The binder covered a patch of bacterial beta-porphyranase B made of strands and their neighbouring loops, where methionine, proline and tryptophan side chains lay among lysines, arginines and glutamines. All structures and binding effects described here were computed rather than measured, and may be mistaken.

Target sequence: MRKTVLYLSAASLFLSSYTLKNDKEYSLAEEHIKNLPEAPEGYKWVVNEDYTDEFNGKRLNAAKWHAKSPYWTNGRPPATFKAENVSVKKGCLRIINTVLSPTEGLDGKPGDKYRLAGGAVASVKNQAHYGYYETRMKASLTTMSSTFWLSNRPVMKEIMKGGKKIKTWSSQELDIIETMGIIRSVNPDNPWNKTWNMQMNSNTHYWYQEQGGKRTDNTAKRSDVVSYMTDPSAEDFHTYGCWWVDANTVKFYYDGKYMYTIKPTTKYTDTPFDRPMFIHIVTETYDWEKQVPTAEDLKDKDKSTTYYDWVRAYKLVPIEE

Starting binder, 63 residues: TVRRFIRKLMASNLSNEEMLEKLWEFLDKFDIDDFSDEEQDMLYELYEYLTNGGNPNFDFRFR

The two are predicted to dock like this:
């Protein structure tokens, strides 16, 4: 009698626990909606499950993410990307930055320009389009980058120029956060970077290329000032968010606080940011910043790792009446 | 047609500037609709390789 009742109660608790686990995981992202910008009248935020991941498993979810981007295989020298540097452990996506061994970093060729490695994670799906995108990240304590951003593949078009059809390529890049956890030197060409570890550094790039010409990087002004973080990006976890409002408006958020708006350039089209994108999570060396970590800088695995507690994506849907 | 063009180009002794001129000549022969989405990606990757020396974000996979 008591054992039979306890058995039924145990079975019920098991089903409730399974349901609560699914609701809890979904509910964490849904509960976070209260921290998002106020939805426009007639709309509500809903979780976009295609790009949302709490990283609570034992490995990266291969249905949602590539551990090594198929679109950016080698990276900027001297750092390449390795799938082995990406892991999911204890509720975080982790990208460790490492020194390559002489045989590991050469791709089988002596004198290879790569001697370090980070990671380049990309979403499997490429249909992120407007909405709110956010990560909770702790940057590595290194001169390698810690990032969260979106981009699309170039599309080819034709235009008439000088009475002749020419081919063009264009693509868009939405950088929610690009940070460097430590600043060891300042490139004199980029003196504003002396406080990079303290800046909410977001950007929009309209990449454009004409047949016979050079690829151009077309950025746009932030609403005016360097927006400072509360502490260096490697000190602790913070949230870095973006409301991709429409083709012409992107808003950026640090720990839920509005920082600034960018209006992407309309130099080539009235709707510059109207195409769907992939999500990217990348650690790399910037060859223009002239500061590369040493083997000593990468010895401590905790300091050389970028941690992502979660990625949460949201879309606006009409309120049903 | 795009794969054959790339193979022939990469087997040449041309400089990157000379290969880039060949790419422009090749594009002049076709309308955009003559290329699949994959072929358009390959042509863009070739362009990036030739102009950036495989820099900064791509390894030219057809080499």

The binder met this surface mainly with its second and third helices and the loop between them. Each mutant was compared with the reference, the best design up to that point, initially the starting binder.

## F58Y

The binder's loop residue Phe58 only grazed the target's Trp72. After F58Y, predicted affinity was roughly maintained, and the reference stood. Tyr58 found no lasting partner, so the added hydroxyl probably mattered little at this fringe of the interface.

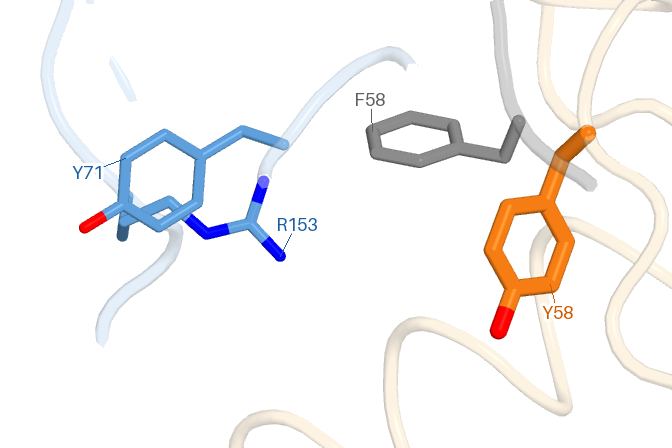
F58Y near the target's Tyr71 and Arg153, with the old side chain gray, the new one orange and target residues blue. Throughout, dashed lines are the polar contacts of just the one model drawn; some don't hold up in repeat predictions, and the text doesn't count them.

## F35M/Y47F

The binder's Phe35, in the connecting loop, rested on the target's Met156. Tyr47, on helix 3, lay against the target's Gln209 and Arg215, hydrogen bonding to the former and to the latter's backbone. F35M/Y47F seemed to diminish predicted affinity sharply and was dropped. The mutant could not be placed reliably on the target. Losing either the ring at 35 or the hydroxyl at 47 could have been responsible.

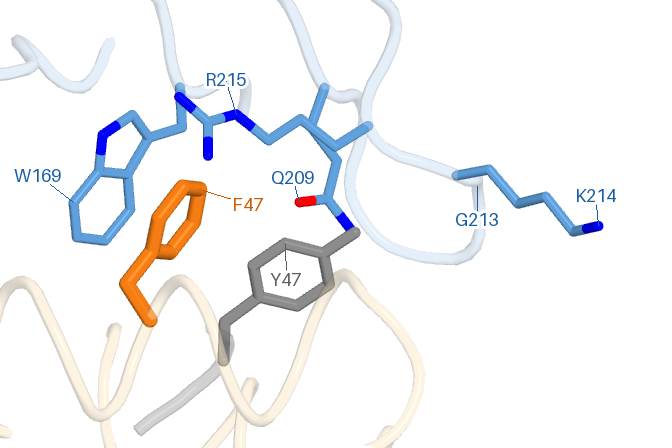
Y47F with the target's Trp169, Gln209 and Arg215.

## L27R/N55T

Leu27, on binder helix 2, packed against the target's Trp169 and Gln211, while its backbone hydrogen bonded to Lys167. The binder's loop residue Asn55 had no regular partner. Versus the reference, L27R/N55T was predicted to bind far worse and was discarded. No dependable complex emerged. Replacing a nonpolar contact with a positive charge near lysines was the likelier cause, though the swaps were not separated.

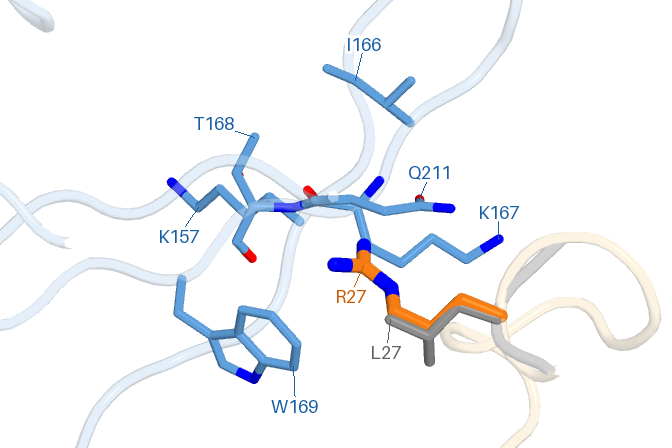
L27R overlaid on the reference pose, with the target's Lys167, Trp169 and Gln211.

## L43R

Leu43, on binder helix 3, brushed the target's Met156 and Trp169. L43R made the modelled binder much less sticky, left its position uncertain and was not kept. Slight as the leucine's contact was, these nonpolar neighbours probably offered a poor home for a charged guanidinium group.

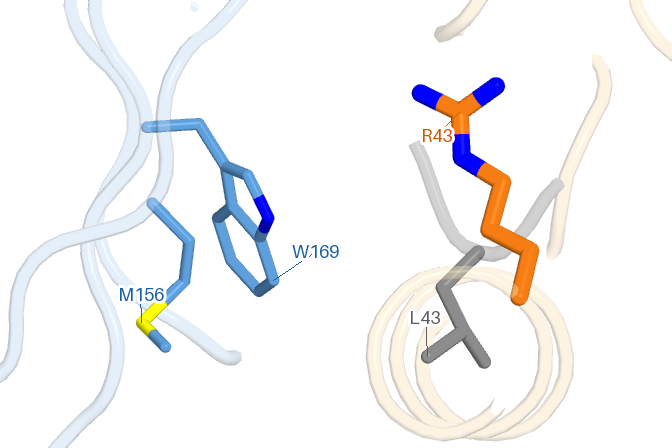
L43R beside the target's Met156 and Trp169.

## D28M

Asp28, on binder helix 2, formed a salt bridge with the target's Lys164 and a hydrogen bond with Gln211. Placed in the reference, D28M shifted predicted binding very unfavorably and was set aside. No convincing arrangement remained, plausibly because methionine could neither pair with the lysine's charge nor replace the carboxylate as a strong hydrogen bond acceptor.

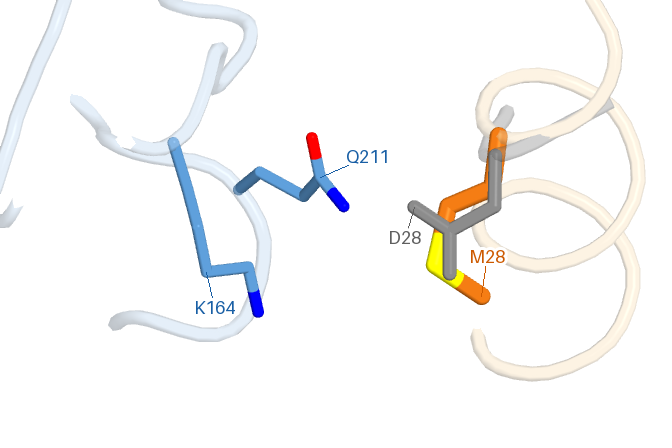
D28M with the target's Lys164 and Gln211.

## L27F/D28E

L27F/D28E enlarged both the binder's leucine against target Trp169 and its aspartate facing target Lys164 and Gln211. The mutant's computed affinity came out far behind, and the reference stayed. Although both swaps preserved chemical character, the binding mode became unclear. Size and reach may therefore have mattered at one position or both.

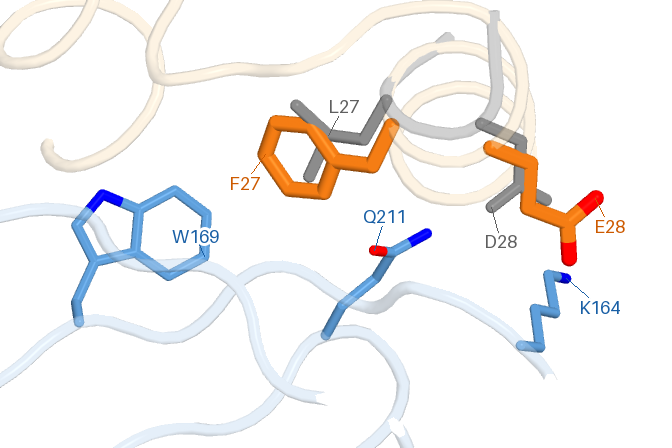
L27F/D28E overlaid on the reference pose, with the target's Lys164, Trp169 and Gln211.

## L27S

L27S put a small polar residue where the binder's Leu27 met the target's Trp169 and Gln211. Predicted affinity decreased steeply, with no trustworthy pose, and the swap was rejected. Serine could in principle have kept the backbone hydrogen bond to target Lys167, so the result pointed to the leucine side chain. Together with the arginine and phenylalanine mutants, it suggested a need for medium-sized aliphatic packing.

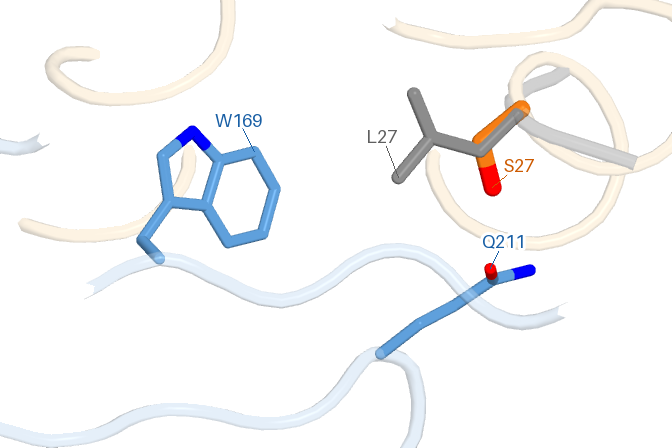
L27S overlaid on the reference pose, with the target's Trp169 and Gln211.

## Y47E

Y47E exchanged the binder's tyrosine, which packed and hydrogen bonded at the target's Gln209 and Arg215, for an acid. It seemed to weaken modelled binding severely and went no further. The binder had no well-defined seat despite the nearby arginine. Charge apparently could not substitute for a broad ring tipped with a hydrogen bond donor.

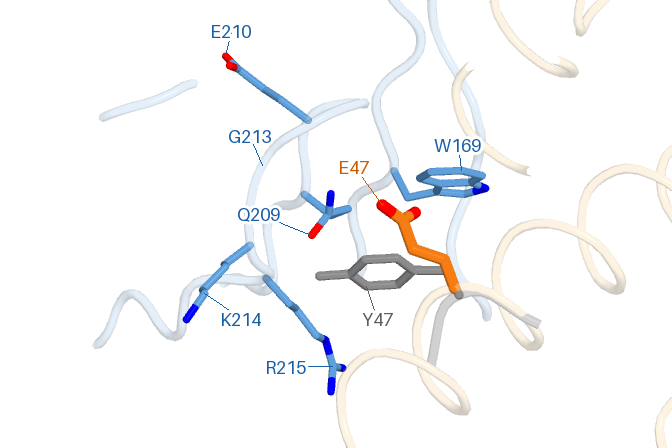
Y47E overlaid on the reference pose, with the target's Trp169, Gln209 and Arg215.

## L43F

L43F revisited the binder leucine that lightly touched the target's Met156 and Trp169. This mutant was predicted to bind about as well as the reference, which was retained. Phe43 settled against Met156 without a clear benefit. Considering the arginine result, the position seemed to tolerate nonpolar bulk better than positive charge.

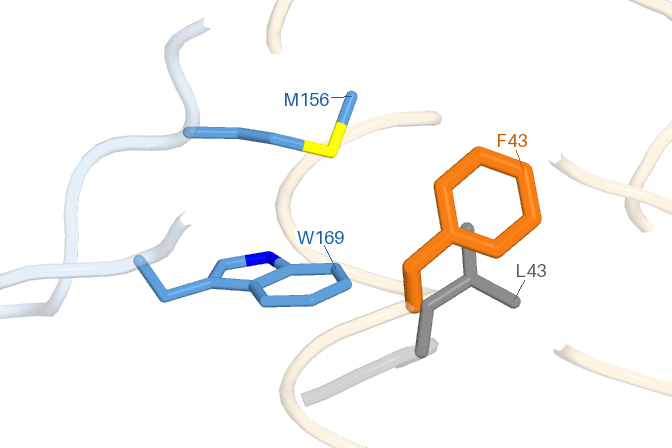
L43F beside the target's Met156 and Trp169.

## D28N/Q40D

The binder's Asp28 paired with target Lys164 and Gln211, and its Gln40, on helix 3, leaned on target Met156. D28N/Q40D left the binder far less sticky in the prediction and was abandoned. No credible complex formed. Asparagine kept the shape at 28 but removed the charge needed for a salt bridge, while Asp40 brought a shorter, charged side chain to a nonpolar contact. Either could have hurt.

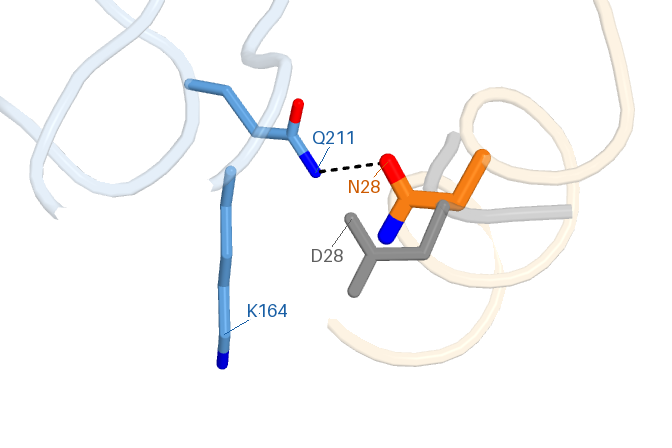
D28N with the target's Lys164 and Gln211.

## W24D/Y44F

Trp24, on binder helix 2, covered the target's Trp169, Gln211 and Gly212, with a backbone hydrogen bond to Gln211. Tyr44, on helix 3, packed against target Pro154 and Trp169 and hydrogen bonded to Arg215. W24D/Y44F shifted predicted binding favorably, and the mutant became the reference.

The binder moved on the surface. Asp24 hydrogen bonded to Gln211, and Phe44 contacted Pro154, Trp169, Gln209 and Arg215. The binder's Tyr47 gained packing with Trp169 and Gln211 and traded its hydrogen bond to Gln209 for one to the Gly212 backbone. Its Ile32 lost a backbone hydrogen bond to target Glu158. Removing the bulky indole may have let Tyr47 move in, but neither swap could be credited alone.

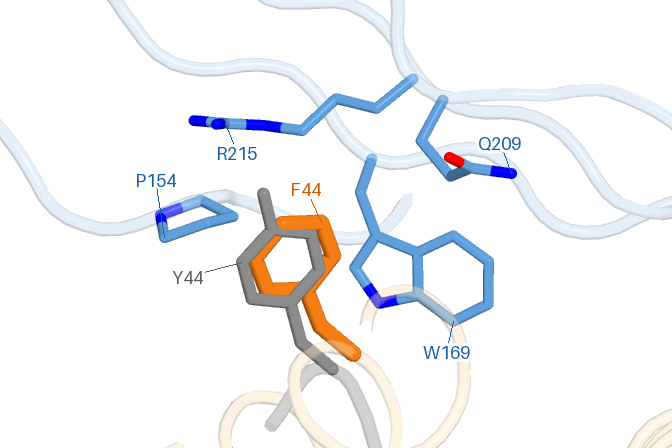
Y44F with the target's Pro154, Trp169, Gln209 and Arg215.

## N52Q

Asn52, in the binder loop after helix 3, made only glancing contact with the target's Arg215. With N52Q, computed affinity came out behind, so W24D/Y44F remained the reference. Gln52 held no persistent contact, and the binder's Leu27 lost its packing against target Trp169. That loss may have mattered, though how the longer amide caused it was unclear.

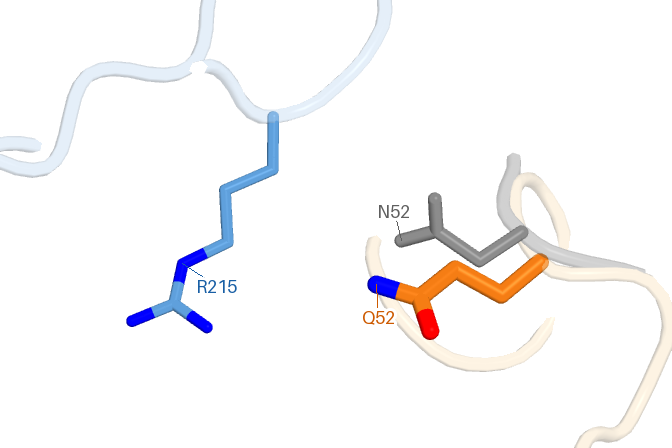
N52Q near the target's Arg215.

## F44E

The binder's Phe44 now lay against the target's Pro154, Trp169, Gln209 and Arg215. Following F44E, predicted affinity increased, and the swap was carried forward.

The pose shifted again. Glu44 packed along target Pro154, Val155 and Met156 and hydrogen bonded to the Met156 backbone. The binder's Leu23 reached Trp169, and Asp24 now packed against Gln211, bonding through its backbone instead of its side chain. Binder Leu27 lost contact with Gln211, and binder Asp41 lost a salt bridge to target Arg153. The gain plausibly came from the carboxylate engaging the strand backbone, which neither aromatic residue had done, while Leu23 took up packing on Trp169.

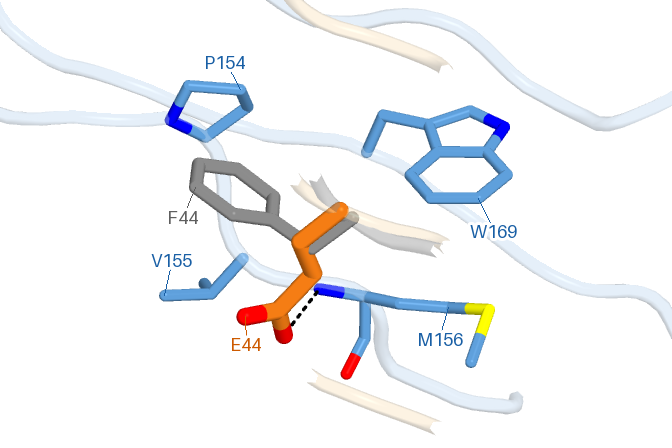
F44E with the target's Pro154, Val155, Met156 and Trp169, the earlier binder overlaid on the new pose.

## I32F/E48R

Ile32, in the binder's connecting loop, nestled among the target's Met156, Lys157, Glu158 and Lys167, and again had its backbone hydrogen bond to Glu158. Glu48, on helix 3, packed against target Arg153 and Pro154 and formed a salt bridge with Arg153. I32F/E48R seemed to cut predicted affinity drastically and was not adopted. Its placement was unresolved. The ring may have crowded a snug site, or the charge reversal may have turned attraction into repulsion.

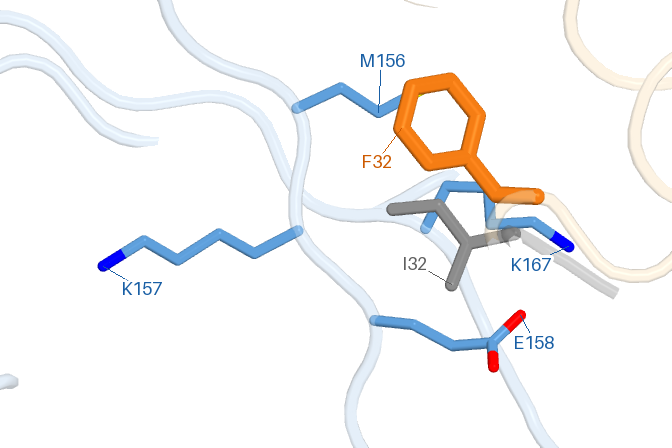
I32F overlaid on the reference pose, with the target's Met156, Lys157, Glu158 and Lys167.

## E45R

Glu45, on binder helix 3, had begun in a salt bridge with the target's Arg153 but by now hardly reached it. Versus the reference, E45R was predicted to bind better, and it was kept. Arg45 sat close to Arg153, a like-charge pairing that would ordinarily be unfavorable. The contacts did not explain the gain.

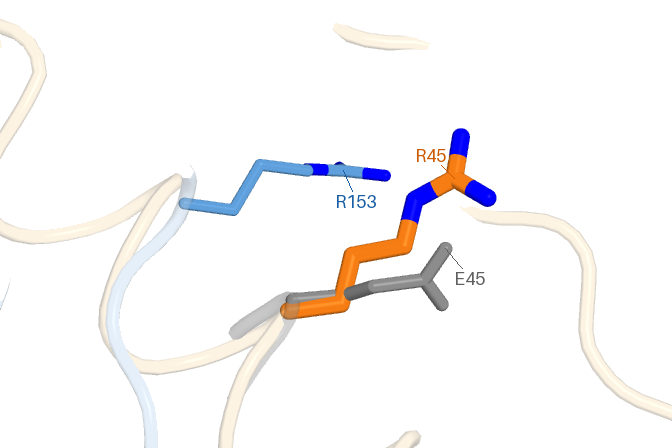
E45R near the target's Arg153.

## What the target favored

The best design was W24D/Y44E/E45R relative to the start, with much better predicted binding and a confidently modelled interface.

Final binder: TVRRFIRKLMASNLSNEEMLEKLDEFLDKFDIDDFSDEEQDMLERLYEYLTNGGNPNFDFRFR

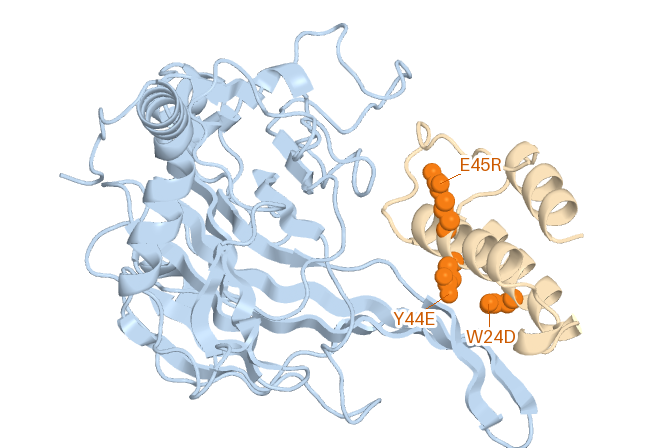
The final complex, with the target pale blue, the binder pale orange and side chains that differ from the start as orange spheres.

The predictions favored nonpolar cover for the target's Trp169 and Met156. The binder's Leu23, Leu27 and Tyr47 covered the tryptophan, while Ile32, Phe35, Gln40 and either leucine or phenylalanine at 43 met the methionine. Neither 24 nor 44 needed a ring.

Around this core, they favored well-placed polar groups on the binder: Asp24 at target Gln211 and Gly212, Asp28 at Lys164 and Gln211, Glu44 at the Met156 backbone, Tyr47 at Gln209 and Glu48 at Arg153. Binder backbone hydrogen bonds to target Lys167 and Glu158 held the connecting loop, and the binder's Asn52 and Asn55 reached the target loop from Tyr71 to Thr73.

They argued against serine at 27, methionine at 28, arginine at 43, glutamate at 47 and, less strongly, glutamine at 52. Other replacements at 27, 28 and 47, and those at 32, 35, 40, 48 and 55, fared badly only as parts of pairs, so their individual costs remained uncertain. Arginine was favored at 45, but as an unexplained result that gave no general reason to set like charges together.